A minibinder against a bacterial antibiotic biosynthesis monooxygenase

The target is a bacterial antibiotic biosynthesis monooxygenase, or possibly one domain of it. The site spans a helical stretch and a neighbouring strand, with hydrophobic side chains set among lysines and a few acidic residues.

Target sequence: MYGLIAKLTAVPNKREELIKILEEGTKNMPGCRSYILAKDAADENVVWVTEIWDRAESHDASLSLATVKDSVARAKPLIAGFEKVAVTNPVGGVGFPSAS

Starting binder, 92 residues: SAEERGVREVQRSARRGFTRDIRALRRILEEAARRLGASPDEFLEAGVAAARELGYDLEPESEEELIQYVMLLLLLSDRAIRIIVRRILRRQ

Structure prediction before any mutation:
Amino acid sequence: MYGLIAKLTAVPNKREELIKILEEGTKNMPGCRSYILAKDAADENVVWVTEIWDRAESHDASLSLATVKDSVARAKPLIAGFEKVAVTNPVGGVGFPSAS
Amino acid sequence: SAEERGVREVQRSARRGFTRDIRALRRILEEAARRLGASPDEFLEAGVAAARELGYDLEPESEEELIQYVMLLLLLSDRAIRIIVRRILRRQ
């Protein structure tokens, strides 16, 4: 499995709008096993994104989806910062999205 | 291979992240280009070409916005990085 942990920083007062855009654009992505958006507890502008994919190729293919392209375009003006904090190989845990 | 090494070098530079501080983005762009033996302008041209190949319509209103688009593309798309590296290495 292919995992991503990203930190997004919204421009001031736009975190809720950024979250809505990302939720809308990521609903039906083939090979995506988990896509979790979380508000940072301390920084009002920070959103954490934790993703699990069956494989890296599925993540790459998602960027060609019209809904994802539209969401990226709408999100860009709301993003003050974006870091790919980690690329991982998820292996398990409670709530782990197994194929079985 | 030279392509695989080039991809890893660009990925390493891109991991510094995106900010709206254009001077920081220019430094990351310059570093990525230098690691491939290319100028910043050649890197940006390859970035535009990669975006077009992948079906993104980049309509930047300024050079700063173009740099922002290309830097976001590097963070989002490993395919874009590969296209950029191939285009630059092919010219050498």

At the outset, binder Phe18 pairs backbone to backbone with target Phe82, while the binder's fourth helix lies against target Leu63, Val72, Lys76 and Phe82. All structures and binding effects here are computed, not measured. Each mutant is built on and compared with the working design, the best so far.

1. E65K+Q68R is predicted to bind far more weakly than the starting design. Binder Glu65 had a salt bridge to target Lys76, and Gln68 grazed the same lysine. The mutant cannot be placed reliably, but repulsion between Lys76 and the new positive charges is a reasonable inference.

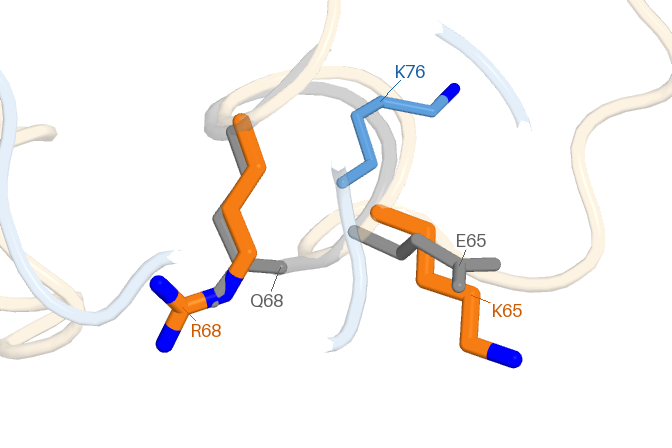
E65K+Q68R beside target Lys76, with old side chains gray, new ones orange and target residues blue. The close-ups each come from a single predicted structure, whose polar contacts are dashed; the text follows the consensus of the predictions, so the two can differ.

2. With F18V+S77V, modelled association deteriorates sharply, again without a dependable pose. Binder Phe18 rested on target Ile79 and Phe82, whereas Ser77 hardly reached the target. I suspect the missing ring, though the edits are not separated.

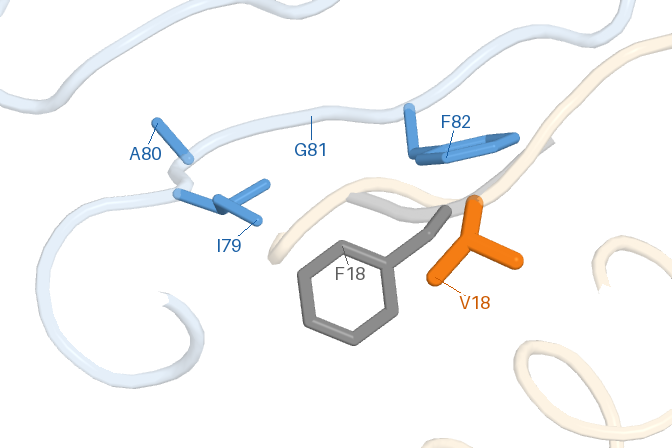
F18V with target Ile79, Ala80, Gly81 and Phe82.

3. In the modelled complex, R20E+L54E binds less favorably than the working design. Binder Arg20 hydrogen-bonded to the backbone of target Lys76 and Ile79; a glutamate side chain cannot donate such bonds, though its backbone pairs with target Ala80. Binder Glu54 gains a backbone hydrogen bond to target Lys69 as Gly55 loses one, and binder Leu76 leaves target Leu63.

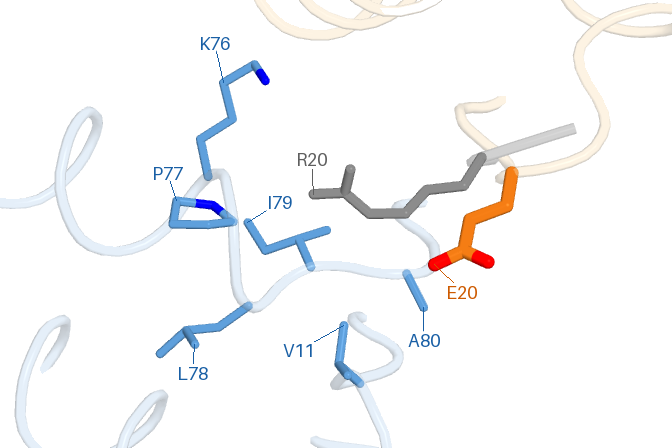
R20E with target Lys76, Ile79 and Ala80.

4. Y69W gives a large gain in predicted affinity. Tyrosine at this position in the binder's fourth helix met only target Lys76, while tryptophan also covers Val72 and Ala73. The broader indole probably buries more of the target helix's nonpolar face. Binder Arg20 also gains backbone pairing with target Ala80, while binder Arg79 eases off target Asp60. This becomes the working design.

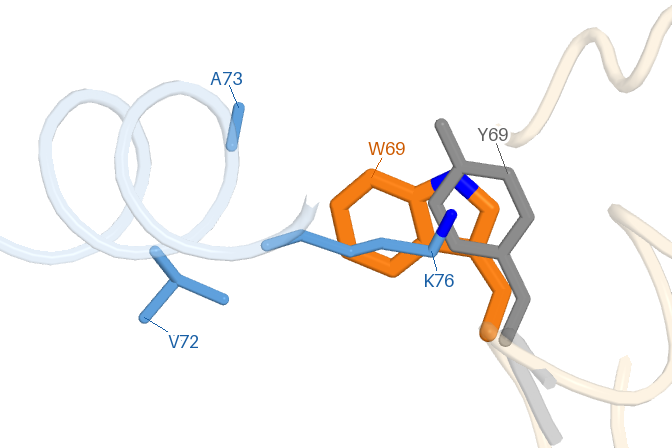
Y69W with target Val72, Ala73 and Lys76.

5. Y56F+S77K against the working design: much weaker, by prediction. Binder Tyr56 hydrogen-bonded to the backbone of target Leu63 and lay against Leu63, Lys69 and Val72. Phenylalanine keeps only Lys69, suggesting that the hydroxyl positions the ring. Binder Lys77 replaces serine's hydrogen bond to target Asp60 with bonds to the His59 and Asp60 backbone and some packing, and its share in the loss is unknown.

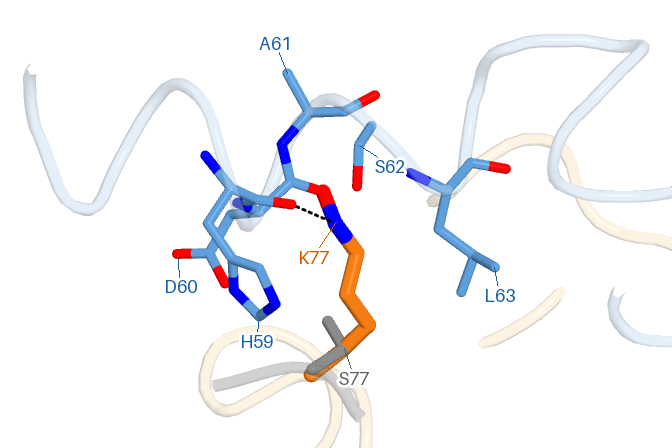
S77K with target His59, Asp60 and Leu63.

6. L54T+Q68D greatly decreases the binder's computed affinity. Binder Asp68 turns a hydrogen bond with target Lys76 into a salt bridge, but Thr54 loses the backbone bond to target Ser64. Binder Arg20 and Ser77 also shed contacts. A beta-branched threonine may sit poorly in the third helix, as may aspartate in the fourth.

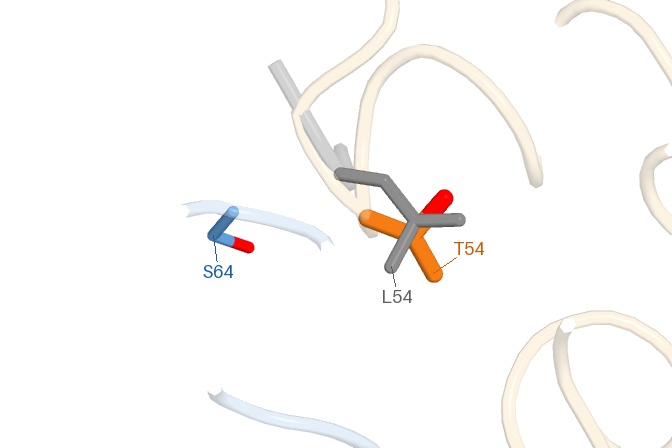
L54T with target Ser64.

7. L75E+L76V is expected to bind far more weakly than the working design. Binder Leu76 spanned target Leu63, Val72 and Phe82, but the shorter valine reaches only Phe82. Binder Glu75 puts a charge against that ring and loses the backbone bond to target Lys84. Binder Leu72 also leaves Phe82, so the hydrophobic centre seems to loosen.

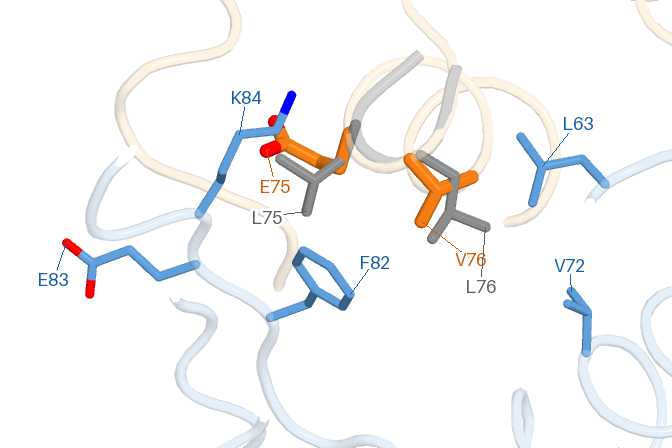
L75E+L76V with target Leu63, Val72, Phe82 and Lys84.

8. With R20A+D78T, predicted association deteriorates. Binder Ala20 stays on target Ala80 but gives up arginine's hydrogen bonds to the Lys76 and Ile79 backbone and its packing against Pro77 and Ile79, a plausible cost. Binder Thr78 gains a backbone bond to target Asp60, while binder Ser77 loses its bond there.

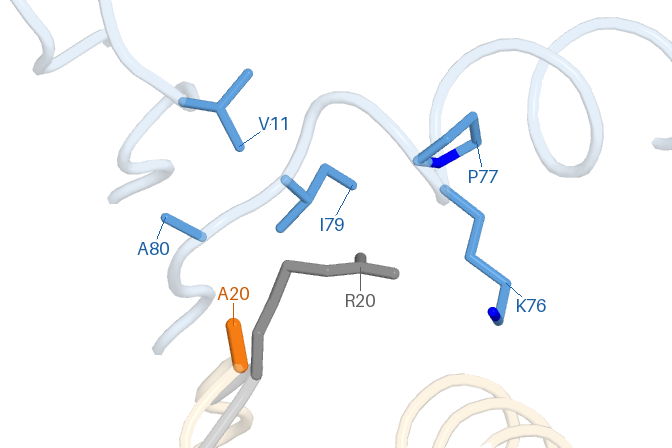
R20A with target Lys76, Pro77, Ile79 and Ala80.

9. In the model, Y56W+W69Y binds less favorably than the working design. Binder Trp56 keeps all of tyrosine's contacts, but Tyr69 withdraws from target Val72 and Ala73. Given mutant 4, that reversal is the likelier cause, even though binder Glu65 regains its salt bridge to target Lys76.

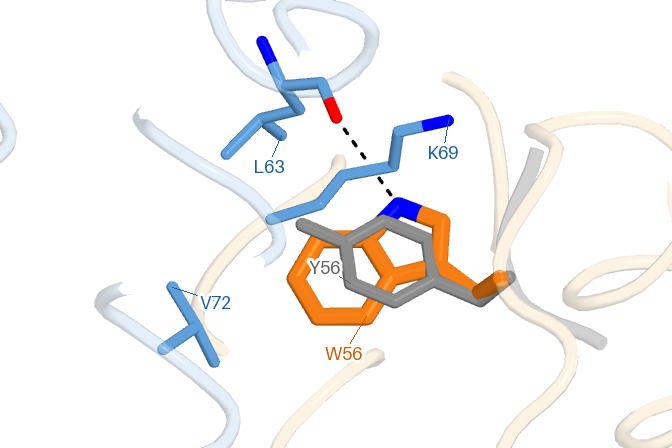
Y56W with target Leu63, Lys69 and Val72.

10. R20L+D78N shows a loss in computed affinity. Binder Leu20 still lies against target Ile79 and Ala80 but has no side-chain donors, so packing alone may not replace arginine. Binder Asn78 only skims the target, and Ser77 loses its bond to target Asp60.

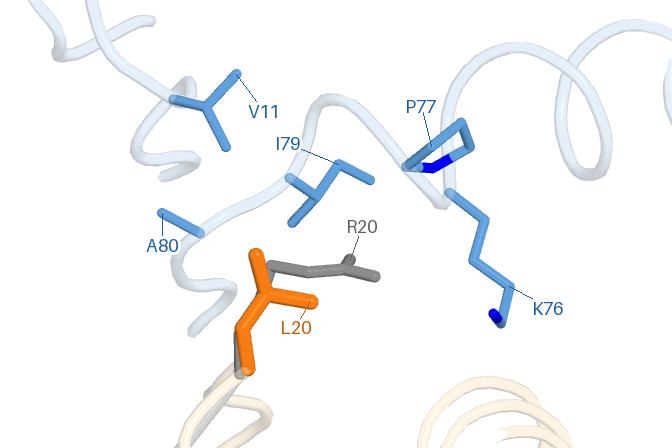
R20L with target Lys76, Pro77, Ile79 and Ala80.

11. F18Y+L54Q against the working design: weaker in the prediction. Binder Tyr18 keeps the contacts with target Ile79 and Phe82, and binder Gln54 keeps the backbone bond to target Ser64. Only the bond from binder Ser77 to target Asp60 disappears, so the contacts explain little here.

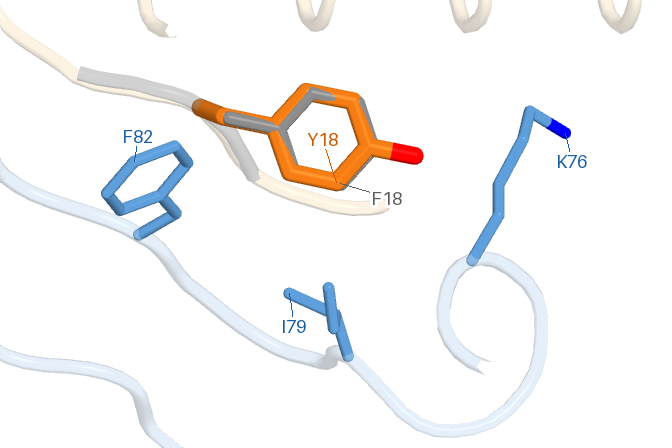
F18Y with target Lys76, Ile79 and Phe82.

12. Q68E+L72I increases the binder's predicted affinity. Binder Glu68 makes a salt bridge to target Lys76 in place of a hydrogen bond, while Ile72 stays on that lysine but leaves target Phe82. Binder Asp78 gains a salt bridge to target Lys84. These charge pairs may outweigh the contacts lost here and at binder Arg20 and Ser77. Aspartate also bridged in mutant 6, but it had a different companion edit and generally suits helices less well. Both edits are carried forward.

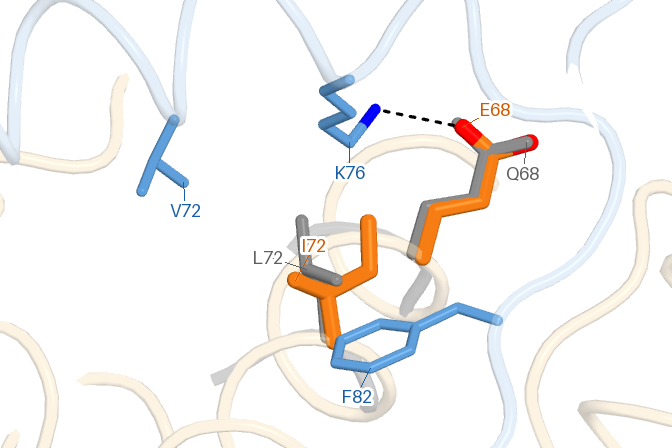
Q68E+L72I with target Val72, Lys76 and Phe82.

13. F18E is predicted to bind much more weakly than the working design. Binder Phe18 covered target Ile79, Gly81 and Phe82 and paired with the Phe82 backbone; glutamate merely brushes Ala80 and Gly81. Binder Arg15, Arg16 and Gly17 take up contacts along the strand, while Arg20 and Leu75 lose hydrogen bonds. The ring apparently holds this loop in register on a nonpolar patch.

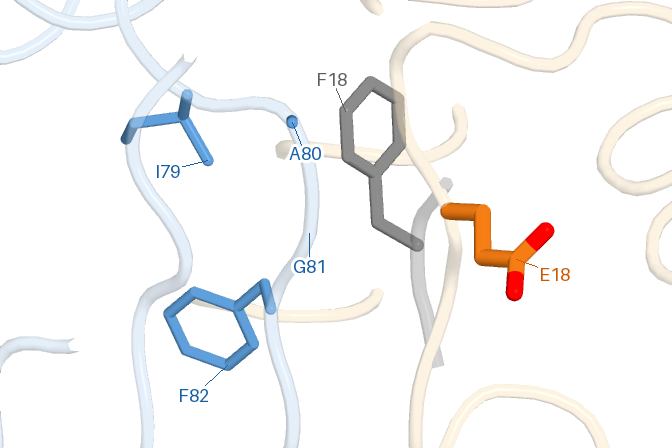
F18E with target Ile79, Ala80, Gly81 and Phe82.

14. P40F+R79L brings a gain in modelled affinity. Binder Arg79 scarcely reached target Asp60, whereas leucine settles against it. Binder position 40 makes no lasting target contact before or after, so any effect there is presumably indirect. Neither edit can be credited alone, and both join the working design.

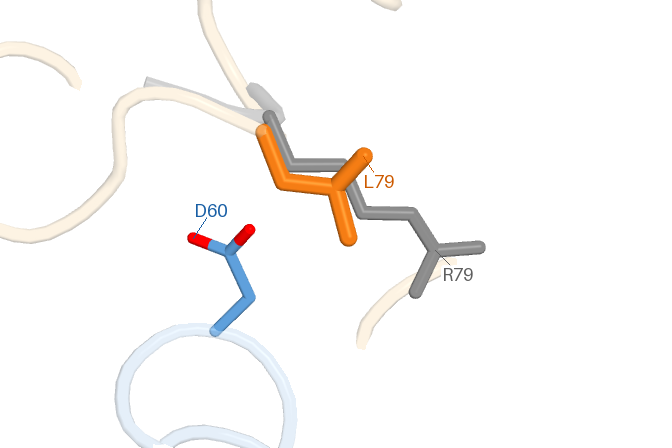
R79L with target Asp60.

15. In the computed complex, L79H binds about as favorably as the working design. Histidine rests on target Asp60 as leucine did, suggesting that this contact need not be strictly hydrophobic. The binder keeps Leu79.

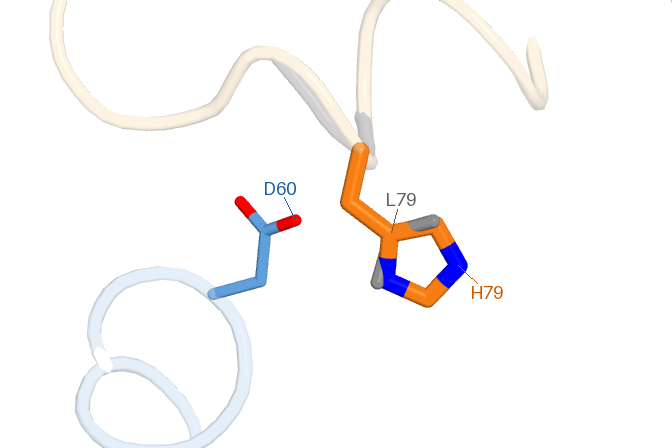
L79H with target Asp60.

16. L76F+S77M gives a large loss in predicted affinity. Binder Phe76 retains target Val72 and Phe82 but loses Leu63, which binder Met77 now contacts. Binder Tyr56 also stops packing against Leu63, and binder Leu54 loses its bond to target Ser64. The added bulk may push these neighbours out of place.

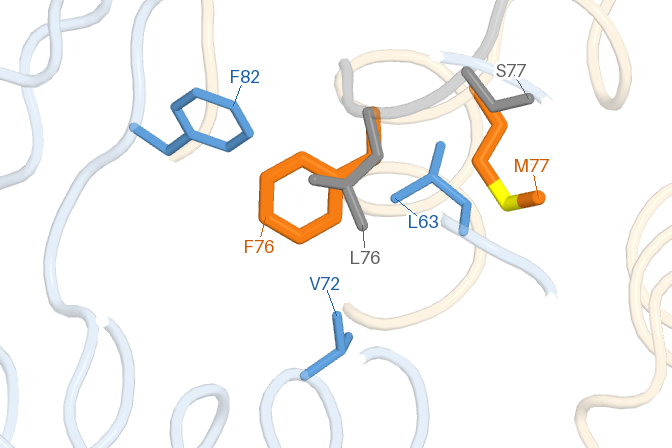
L76F+S77M with target Leu63, Val72 and Phe82.

17. E68K against the working design: weaker, as modelled. The salt bridge from binder Glu68 to target Lys76 is gone, and the new lysine makes only glancing contact. Binder Glu65 picks up a bridge to Lys76, apparently without making up for the reversed charge.

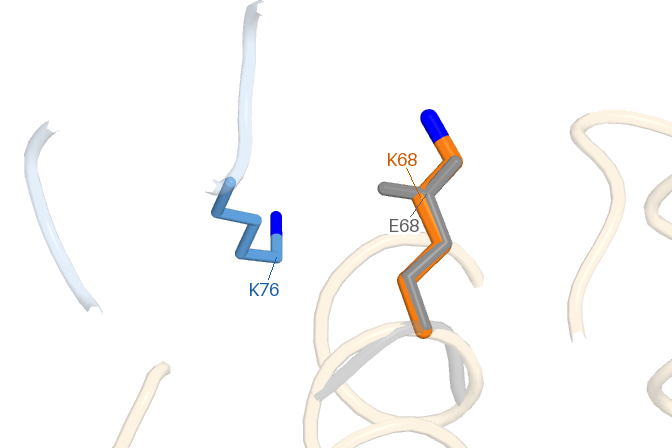
E68K with target Lys76.

The best design overall is mutant 14, carrying P40F+Q68E+Y69W+L72I+R79L. It is predicted to bind far better than the starting design, and its interface is modelled with confidence.

Final sequence: SAEERGVREVQRSARRGFTRDIRALRRILEEAARRLGASFDEFLEAGVAAARELGYDLEPESEEELIEWVMILLLLSDLAIRIIVRRILRRQ

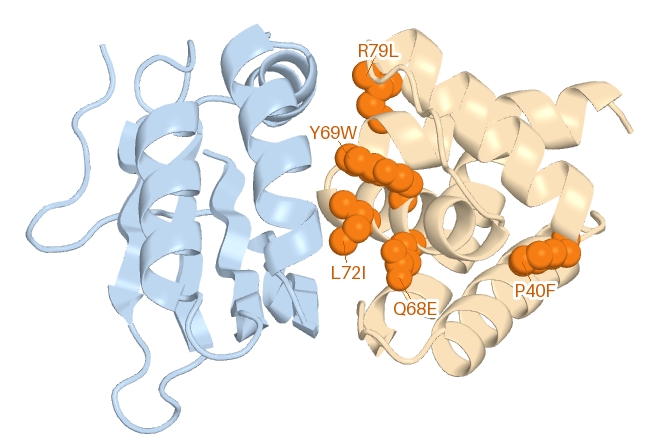
The final complex, with the target pale blue, the binder pale orange and side chains that differ from the start as orange spheres.

For this target, the predictions favor a closely fitted hydrophobic centre: binder Phe18 on the target strand at Phe82, binder Trp69 across target Val72, Ala73 and Lys76, and binder Leu75 and Leu76 on target Phe82, with Leu76 also reaching Leu63 and Val72. Around it they favor acids facing lysines, with binder Glu68 opposite target Lys76 and binder Asp78 opposite target Lys84. Side chains that donate hydrogen bonds to the target backbone, as binder Arg20 and Tyr56 do, also seem worth keeping, while binder position 79 accepts leucine or histidine.

The clearest things to avoid in the binder are an acid at position 18 and a positive charge at 68. Paired edits argue, less directly, against shrinking or enlarging Leu76, charging Leu75, replacing Arg20, removing the Tyr56 hydroxyl or putting a larger side chain in place of Ser77.